# Swaps in a helical minibinder against a Marinilactibacillus DUF2922 protein

The starting design is an 83-residue minibinder that lays its second and third helices against a DUF2922 domain-containing protein from Marinilactibacillus. No experiment backs the structures or binding outcomes here; all are predictions.

Target sequence, possibly one domain of the protein: MSTTLELRFKTGEGKSKTLGISQPVMGLDSEVVEAAMQKVVDQNMFEKEGVNLFESIKGARYVTRTVDELFETE

Starting design: MVEAVYKKFDSVEEGVALYKRARRLVRRARRAFERYAKKHDDEKFSQRVHNLLGIIAEFVERGLLQLAIKIAELLIEEIEERQ

The two are predicted to dock like this:
């Protein structure tokens, strides 16, 4: 079982950019995370090929994946 | 220091390691910027680097260590691409 904190942004082209933090601290306050993400957006300094990577906030979420193996050879 | 976002015990040792890693990345970013500034004269980019370093320091101070690390890595990459 693994959990990732996904910080999700929209790019200047309307596509998605996600910063993934593995083994994240759990229980982060949403308002704290959003304020921190907004500070990154406000700097408007990360771009690739003329496109701002962090144009606006899309969201933040904990994503947990579990594997319940029924069968594996080897 | 106000401990706004930590989980203790196991995270105490992990927290120290993350703190040291964040500090090391900040130093790397500063050194990369110093090299950049010797060759370039882009005041807007320079101001944005200074602002972002301050934001990273704020994240470290608030215990948002993993975010600070992630943003510092991006900052280093951005500076290095502009050398």
């Amino acid at each position: 079982m693994s959990t990732t904190l996904e910080l999700r942004f929209k790019t200047g082209e309307g596509k998605s950019k996600t910063l993934g933090i593995s083994q994240p601290v759990m229980g982060l306050d949403s308002e704290v995370v959003e304020a921190a993400m907004q500070k990154v957006v406000d700097q408007n300094m990360f771009e690739k090929e003329g496109v701002n990577l962090f144009e606006s906030i899309k969201g933040a979420r904990y994503v947990t994946r579990t594997v319940d193996e029924l069968f594996e050879t080897e | 220091m106000v401990e706004a976002v930590y989980k203790k015990f196991d995270s105490v040792e992990e927290g120290v390691a993350l703190y040291k890693r964040a500090r090391r990345l900040v130093r790397r970013a500063r050194r990369a910027f110093e090299r950049y500034a010797k060759k370039h004269d882009d005041e807007k980019f320079s101001q944005r680097v200074h602002n972002l370093l301050g934001i990273i320091a704020e994240f470290v101070e608030r215990g948002l260590l993993q975010l600070a690390i992630k943003i510092a890595e991006l900052l280093i990459e951005e500076i290095e691409e502009r050398q």

Binder F45, R48, L52, L75 and E78 gather around the target's N44–F46 loop. Binder I55, E58, F59, L64 and I71 follow the target helix from V32 to Q43. Binder Q66 and K70 hydrogen-bond to the target backbone between G20 and V25, while binder L74 rests against target L19, F46 and F54. Each design is made from, and compared with, the best so far, called the parent.

## L75F and E78N

With L75F and E78N in helix 3, predicted affinity is lower. The new ring reaches target F46 as well as M45, and the asparagine still touches F46, but binder E58 stops packing against target K39. Neither swap can be blamed alone.

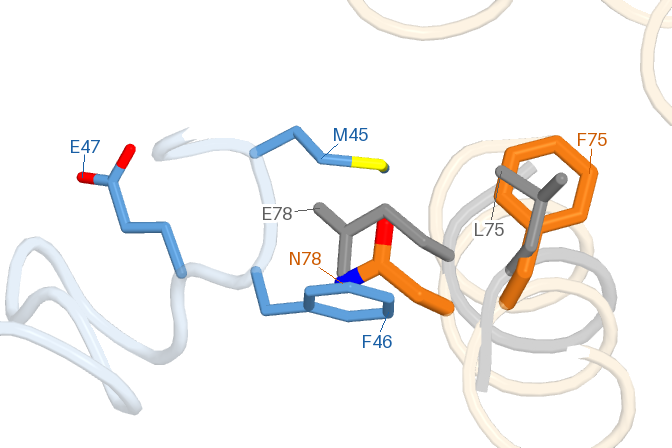
L75F and E78N beside target M45, F46 and E47, with old side chains gray, new ones orange and target residues blue. Only one of the repeated predictions is pictured each time, with dashes for its possible hydrogen bonds; the text goes by what most predictions agree on, which may be fewer bonds.

## E14M and R48F

The design with E14M and R48F comes out behind in the prediction. The methionine, in helix 1, only grazes target Q23. In helix 2, phenylalanine lies against target Q43, M45 and F46 but cannot replace arginine's hydrogen bond to the target N44 backbone, a plausible cost.

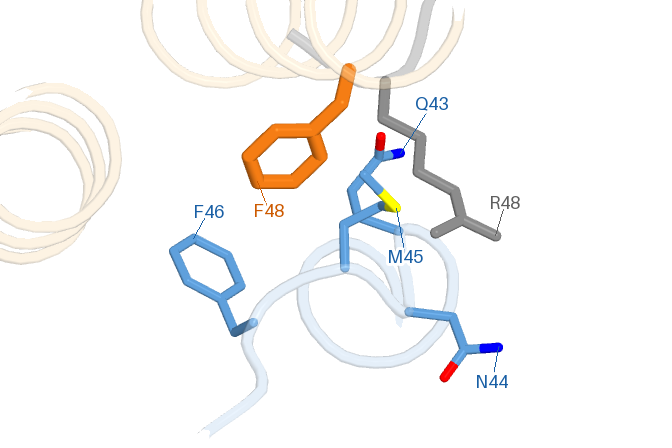
R48F beside target Q43, N44, M45 and F46.

## L64F

L64F, in the loop between helices 2 and 3, is predicted to weaken binding sharply. The ring keeps leucine's contact with target V32 and adds A36. However, binder Q66 leaves target P24 and trades its backbone hydrogen bonds at Q23 and V25 for one at S22, suggesting that the added bulk disturbs this neighbour.

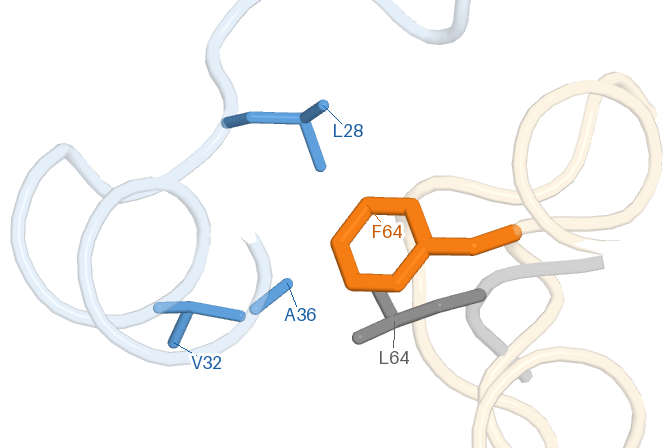
L64F beside target L28, V32 and A36.

## Q66Y

Predicted binding is greatly reduced by Q66Y in helix 3. Tyrosine keeps only the contact with target I21, giving up P24 and the backbone bonds to Q23 and V25. Binder L64, L74 and E78 also lose contacts. Glutamine's amide can donate and accept hydrogen bonds in a geometry that tyrosine probably cannot copy.

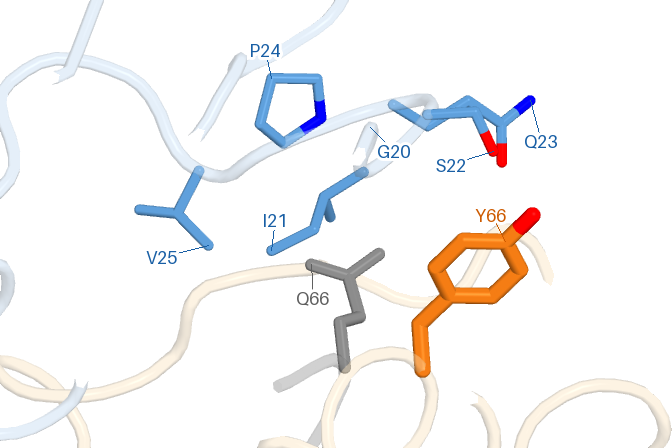
Q66Y along target G20 through V25.

## V5S

V5S leaves predicted binding essentially unchanged. Neither valine nor serine at this loop position steadily contacts the target, and the swap is not kept.

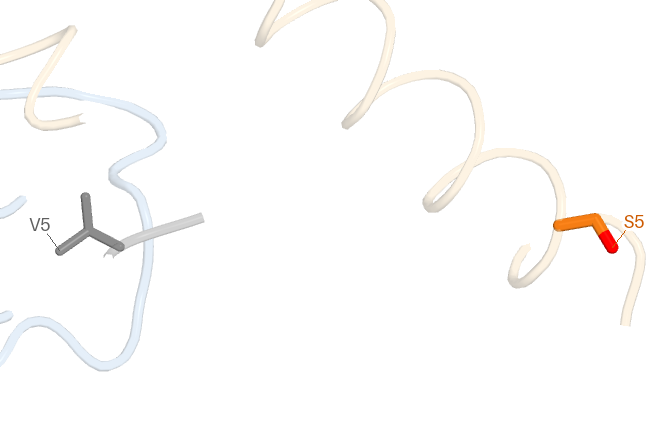
V5S, with the old binder laid onto the new pose and no target residue near enough to draw.

## N51T and Q66M

Together, N51T and Q66M come out far behind in the prediction. Threonine in helix 2 settles against target Q43, which asparagine only brushes, and binder L64 and L67 gain contacts while L74 and E78 lose some. Methionine retains only target I21. It approximates glutamine's length but lacks the amide, so the missing backbone bonds are the likely problem.

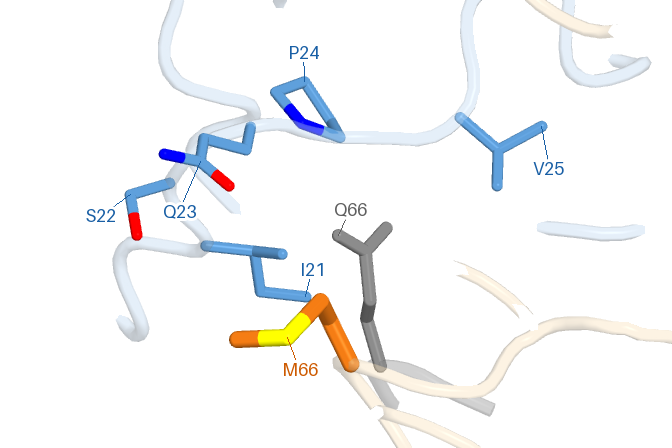
Q66M along target I21 through V25.

## E14Q and L67W

Predicted affinity is lower with E14Q and L67W. The new glutamine hydrogen-bonds to target Q23. In helix 3, tryptophan replaces a loosely touching leucine and presses against target L5, L7, V33, A36 and M37. Yet binder Q66 loses target P24 and its bond to V25, and binder L64 shifts from target V32 to L28. The large ring may gain its packing at its neighbours' expense.

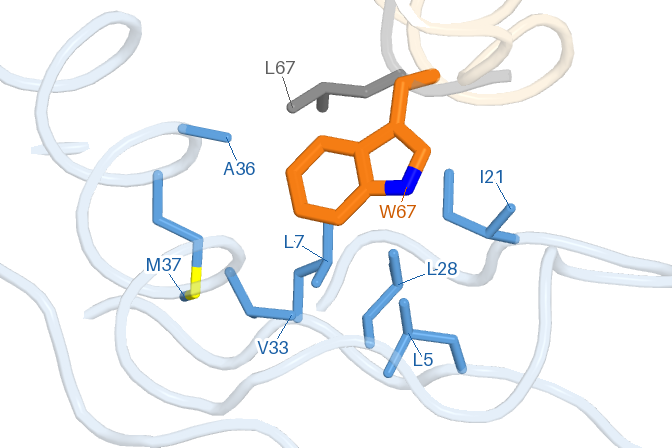
L67W among target L5, L7, V33, A36 and M37.

## Q66F

Q66F is predicted to weaken binding greatly. Phenylalanine touches only target I21, and binder L64 loses target V32. As with tyrosine and methionine, nonpolar contact appears a poor substitute for the bonds to the target's Q23 and V25 backbone.

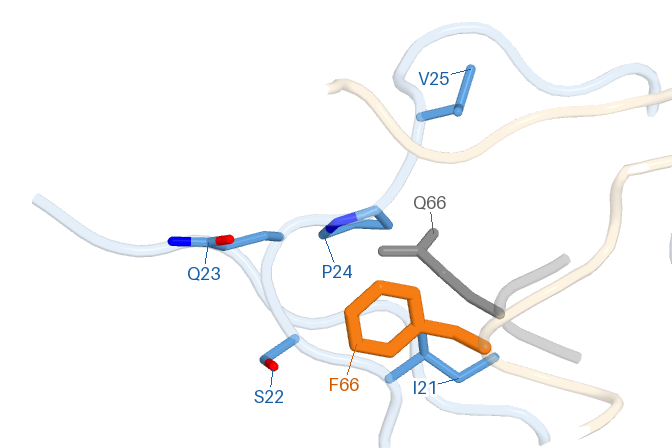
Q66F along target I21 through V25.

## R48T

With R48T, predicted binding is reduced. Threonine still touches target M45 but loses both the packing and the backbone bond at N44, probably because it is too short. New contacts from binder L52 to target Q43 and binder E78 to target M45 do not compensate.

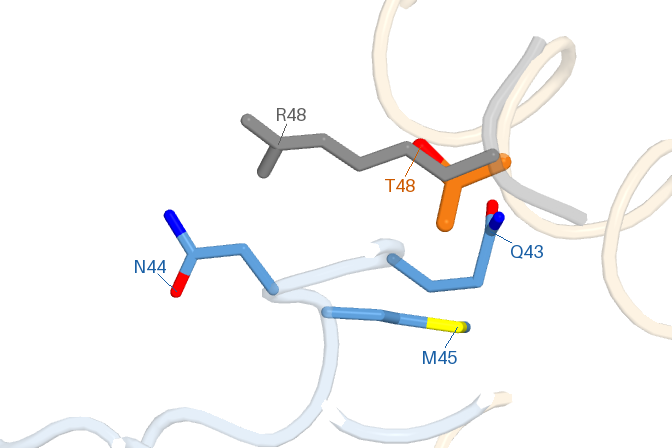
R48T beside target Q43, N44 and M45.

## E58D

E58D, in helix 2, comes out about level with the parent in the prediction. The shorter acid stops packing against target K39 but keeps the salt bridge, which may be the more useful interaction. Binder R62 now brings a like charge near that lysine. The parent keeps glutamate.

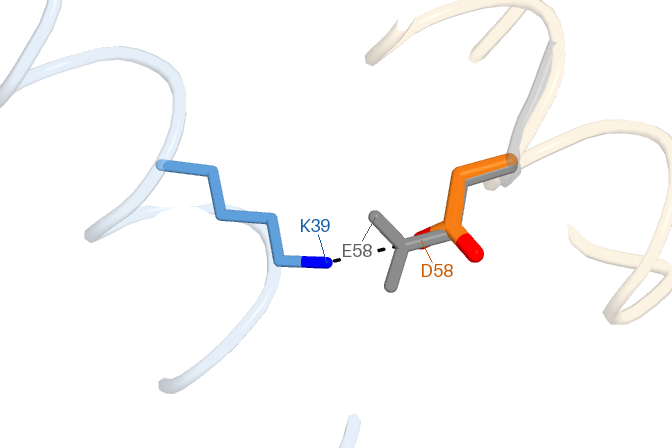
E58D beside target K39.

## Q66N and L67V

Predicted affinity is far lower with Q66N and L67V. The design has no reliably placed complex, so its contacts cannot explain the result. Both side chains are shorter, and asparagine may fail to reach the target backbone that glutamine bonds to, but that is conjecture.

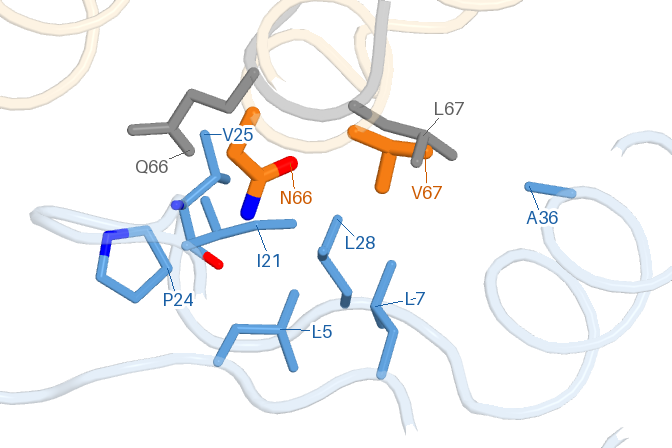
Q66N and L67V with target L7, I21, P24, V25 and A36.

## R48Y and E78H

The pairing of R48Y and E78H falls far behind in the prediction. Tyrosine lies against target M45 and F46 without the N44 backbone bond, histidine keeps glutamate's contact with target F46, and binder F45 loses target M45. A ring again seems ill-suited to binder position 48, although the histidine may share the cost.

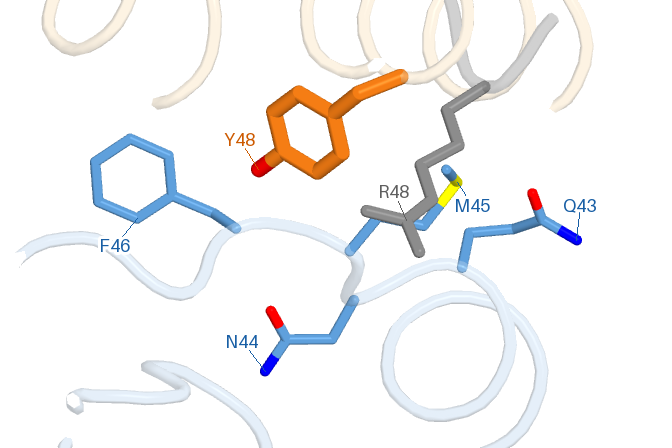
R48Y beside target Q43, N44, M45 and F46.

## L74S

L74S, in helix 3, is predicted to weaken binding. Leucine spans target L19, F46 and F54, whereas serine reaches only F46. The small polar side chain probably leaves this hydrophobic patch poorly covered.

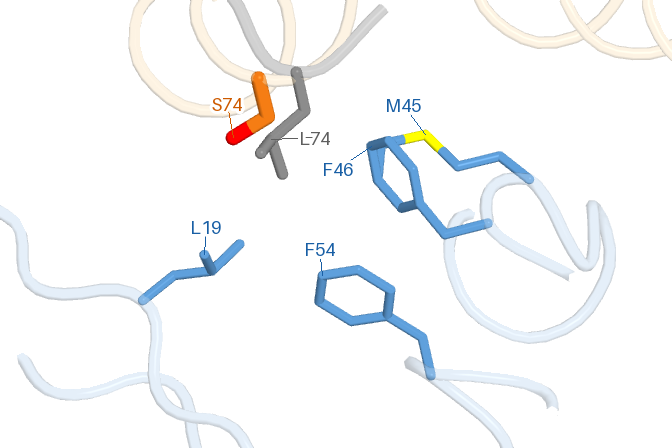
L74S among target L19, M45, F46 and F54.

## R48K

R48K is predicted to strengthen binding, and this design becomes the parent. Lysine gives up packing against target N44 but keeps the N44 backbone bond and the M45 contact, and adds a backbone bond to Q43. A flexible, positively charged donor suits backbone carbonyls, and lysine may fit them more comfortably here.

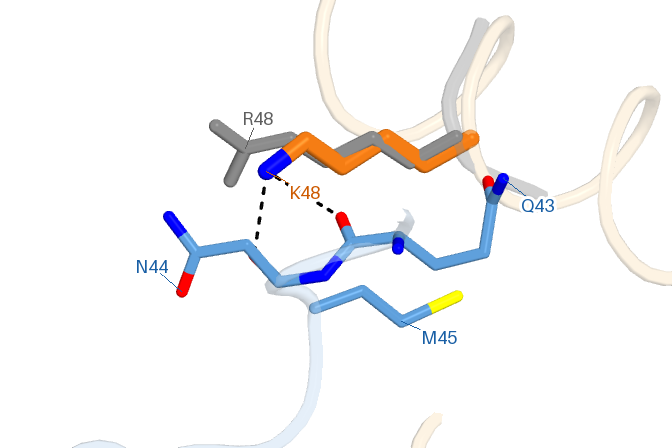
R48K beside target Q43, N44 and M45.

## F59T and L67I

With F59T and L67I, predicted affinity is higher, and both join R48K in the parent. Threonine in helix 2 abandons phenylalanine's contacts with target A36 and K39. Isoleucine rests against target V33, whereas leucine only skims L7, I21 and A36. Binder R82 also gains a bond to the target M45 backbone. The helices may seat better, but neither swap is tested alone.

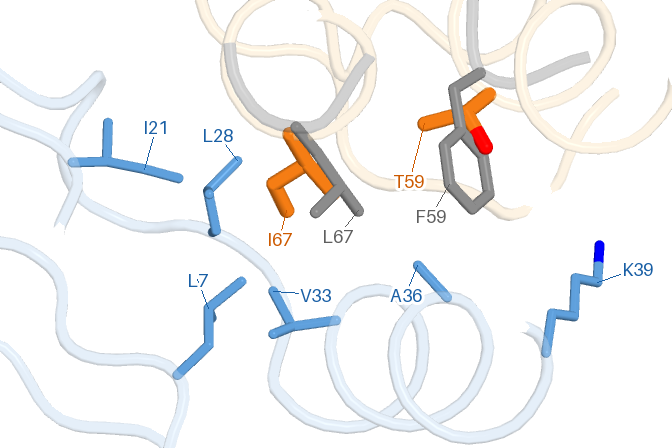
F59T and L67I near target L7, I21, V33, A36 and K39.

## L52I

L52I, in helix 2, comes out behind in the prediction. Isoleucine keeps target M45 and F46 and adds Q43, and binder N51 and L75 gain contacts too. Binder R82, however, loses its bond to the target M45 backbone. That loss may matter, though the contacts give no clear explanation.

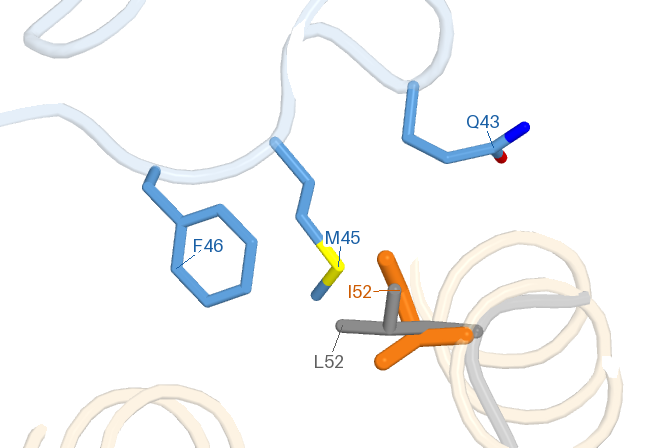
L52I beside target Q43, M45 and F46.

## K48R and I55T

Predicted binding is reduced with K48R and I55T. Arginine here matches lysine's contacts, including the backbone bonds to target Q43 and N44. Threonine in helix 2 keeps target K39 but loses Q43, while binder L52 and R62 gain contacts. The lost isoleucine packing is a plausible cause, though arginine may contribute.

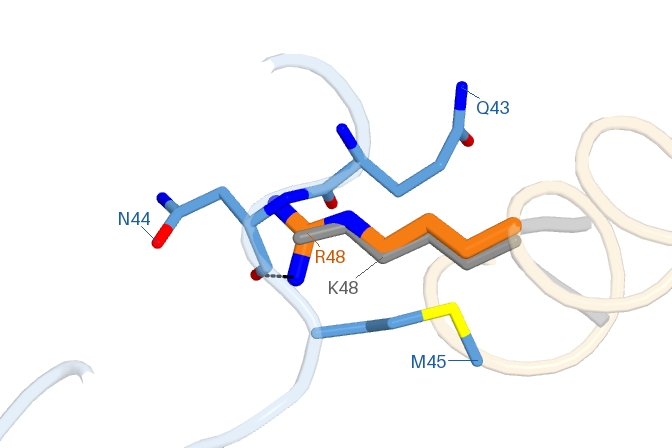
K48R beside target Q43, N44 and M45.

## I55Q

I55Q lowers predicted affinity. Like threonine, glutamine touches target K39 but not Q43. Binder E58 loses its salt bridge to target K39 and binder K70 its contact with target I21, despite added packing from binder K48, L52 and I67. Both polar replacements suggest that position 55 suits a hydrophobic side chain lying along the carbon stems of target K39 and Q43.

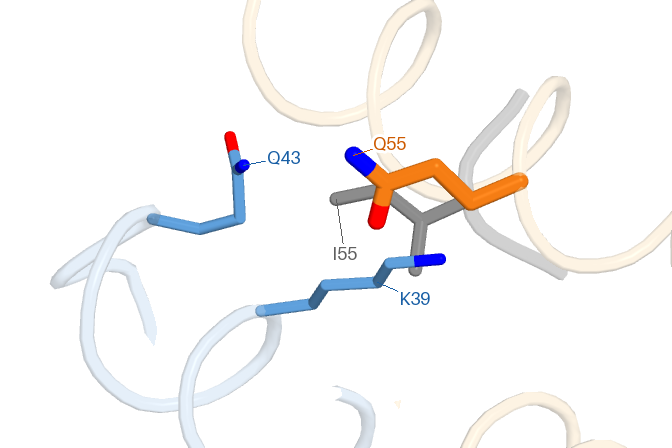
I55Q beside target K39 and Q43.

## The design with R48K, F59T and L67I

The best design overall carries R48K, F59T and L67I. It comes out far ahead of the start in the prediction, with a confidently modelled interface.

Final design: MVEAVYKKFDSVEEGVALYKRARRLVRRARRAFERYAKKHDDEKFSQKVHNLLGIIAETVERGLLQIAIKIAELLIEEIEERQ

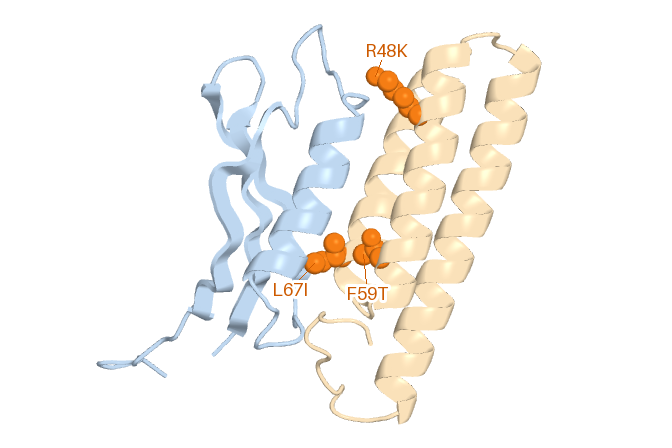
The whole final complex, with the target pale blue, the binder pale orange and the R48K, F59T and L67I side chains as orange spheres.

## What this target wants from a binder

The predictions favor side chains that hydrogen-bond to the target's backbone. Binder Q66 is the clearest case, bonding to target Q23 and V25, and every design that replaces it falls far behind. Binder position 48 prefers a long, positive donor for the backbone of target Q43 and N44, with lysine ahead of arginine. Binder K70 and R82 add backbone bonds at target G20 and M45, though neither is varied.

Between these anchors, the predictions favor aliphatic side chains: binder L52 on target M45 and F46, binder I55 on target K39 and Q43, and binder L74 across target L19, F46 and F54. Binder I67, on target V33, is favored in combination with binder T59. Either acid at binder position 58 can pair with target K39, and binder E81 forms an untested salt bridge with the target's own K48.

The predictions argue against polar replacements at binder positions 55 and 74, threonine at 48 and phenylalanine at 64. Rings at binder positions 48 and 67 also fare poorly, though only in paired swaps. Above all, they caution against extra packing that costs a backbone hydrogen bond.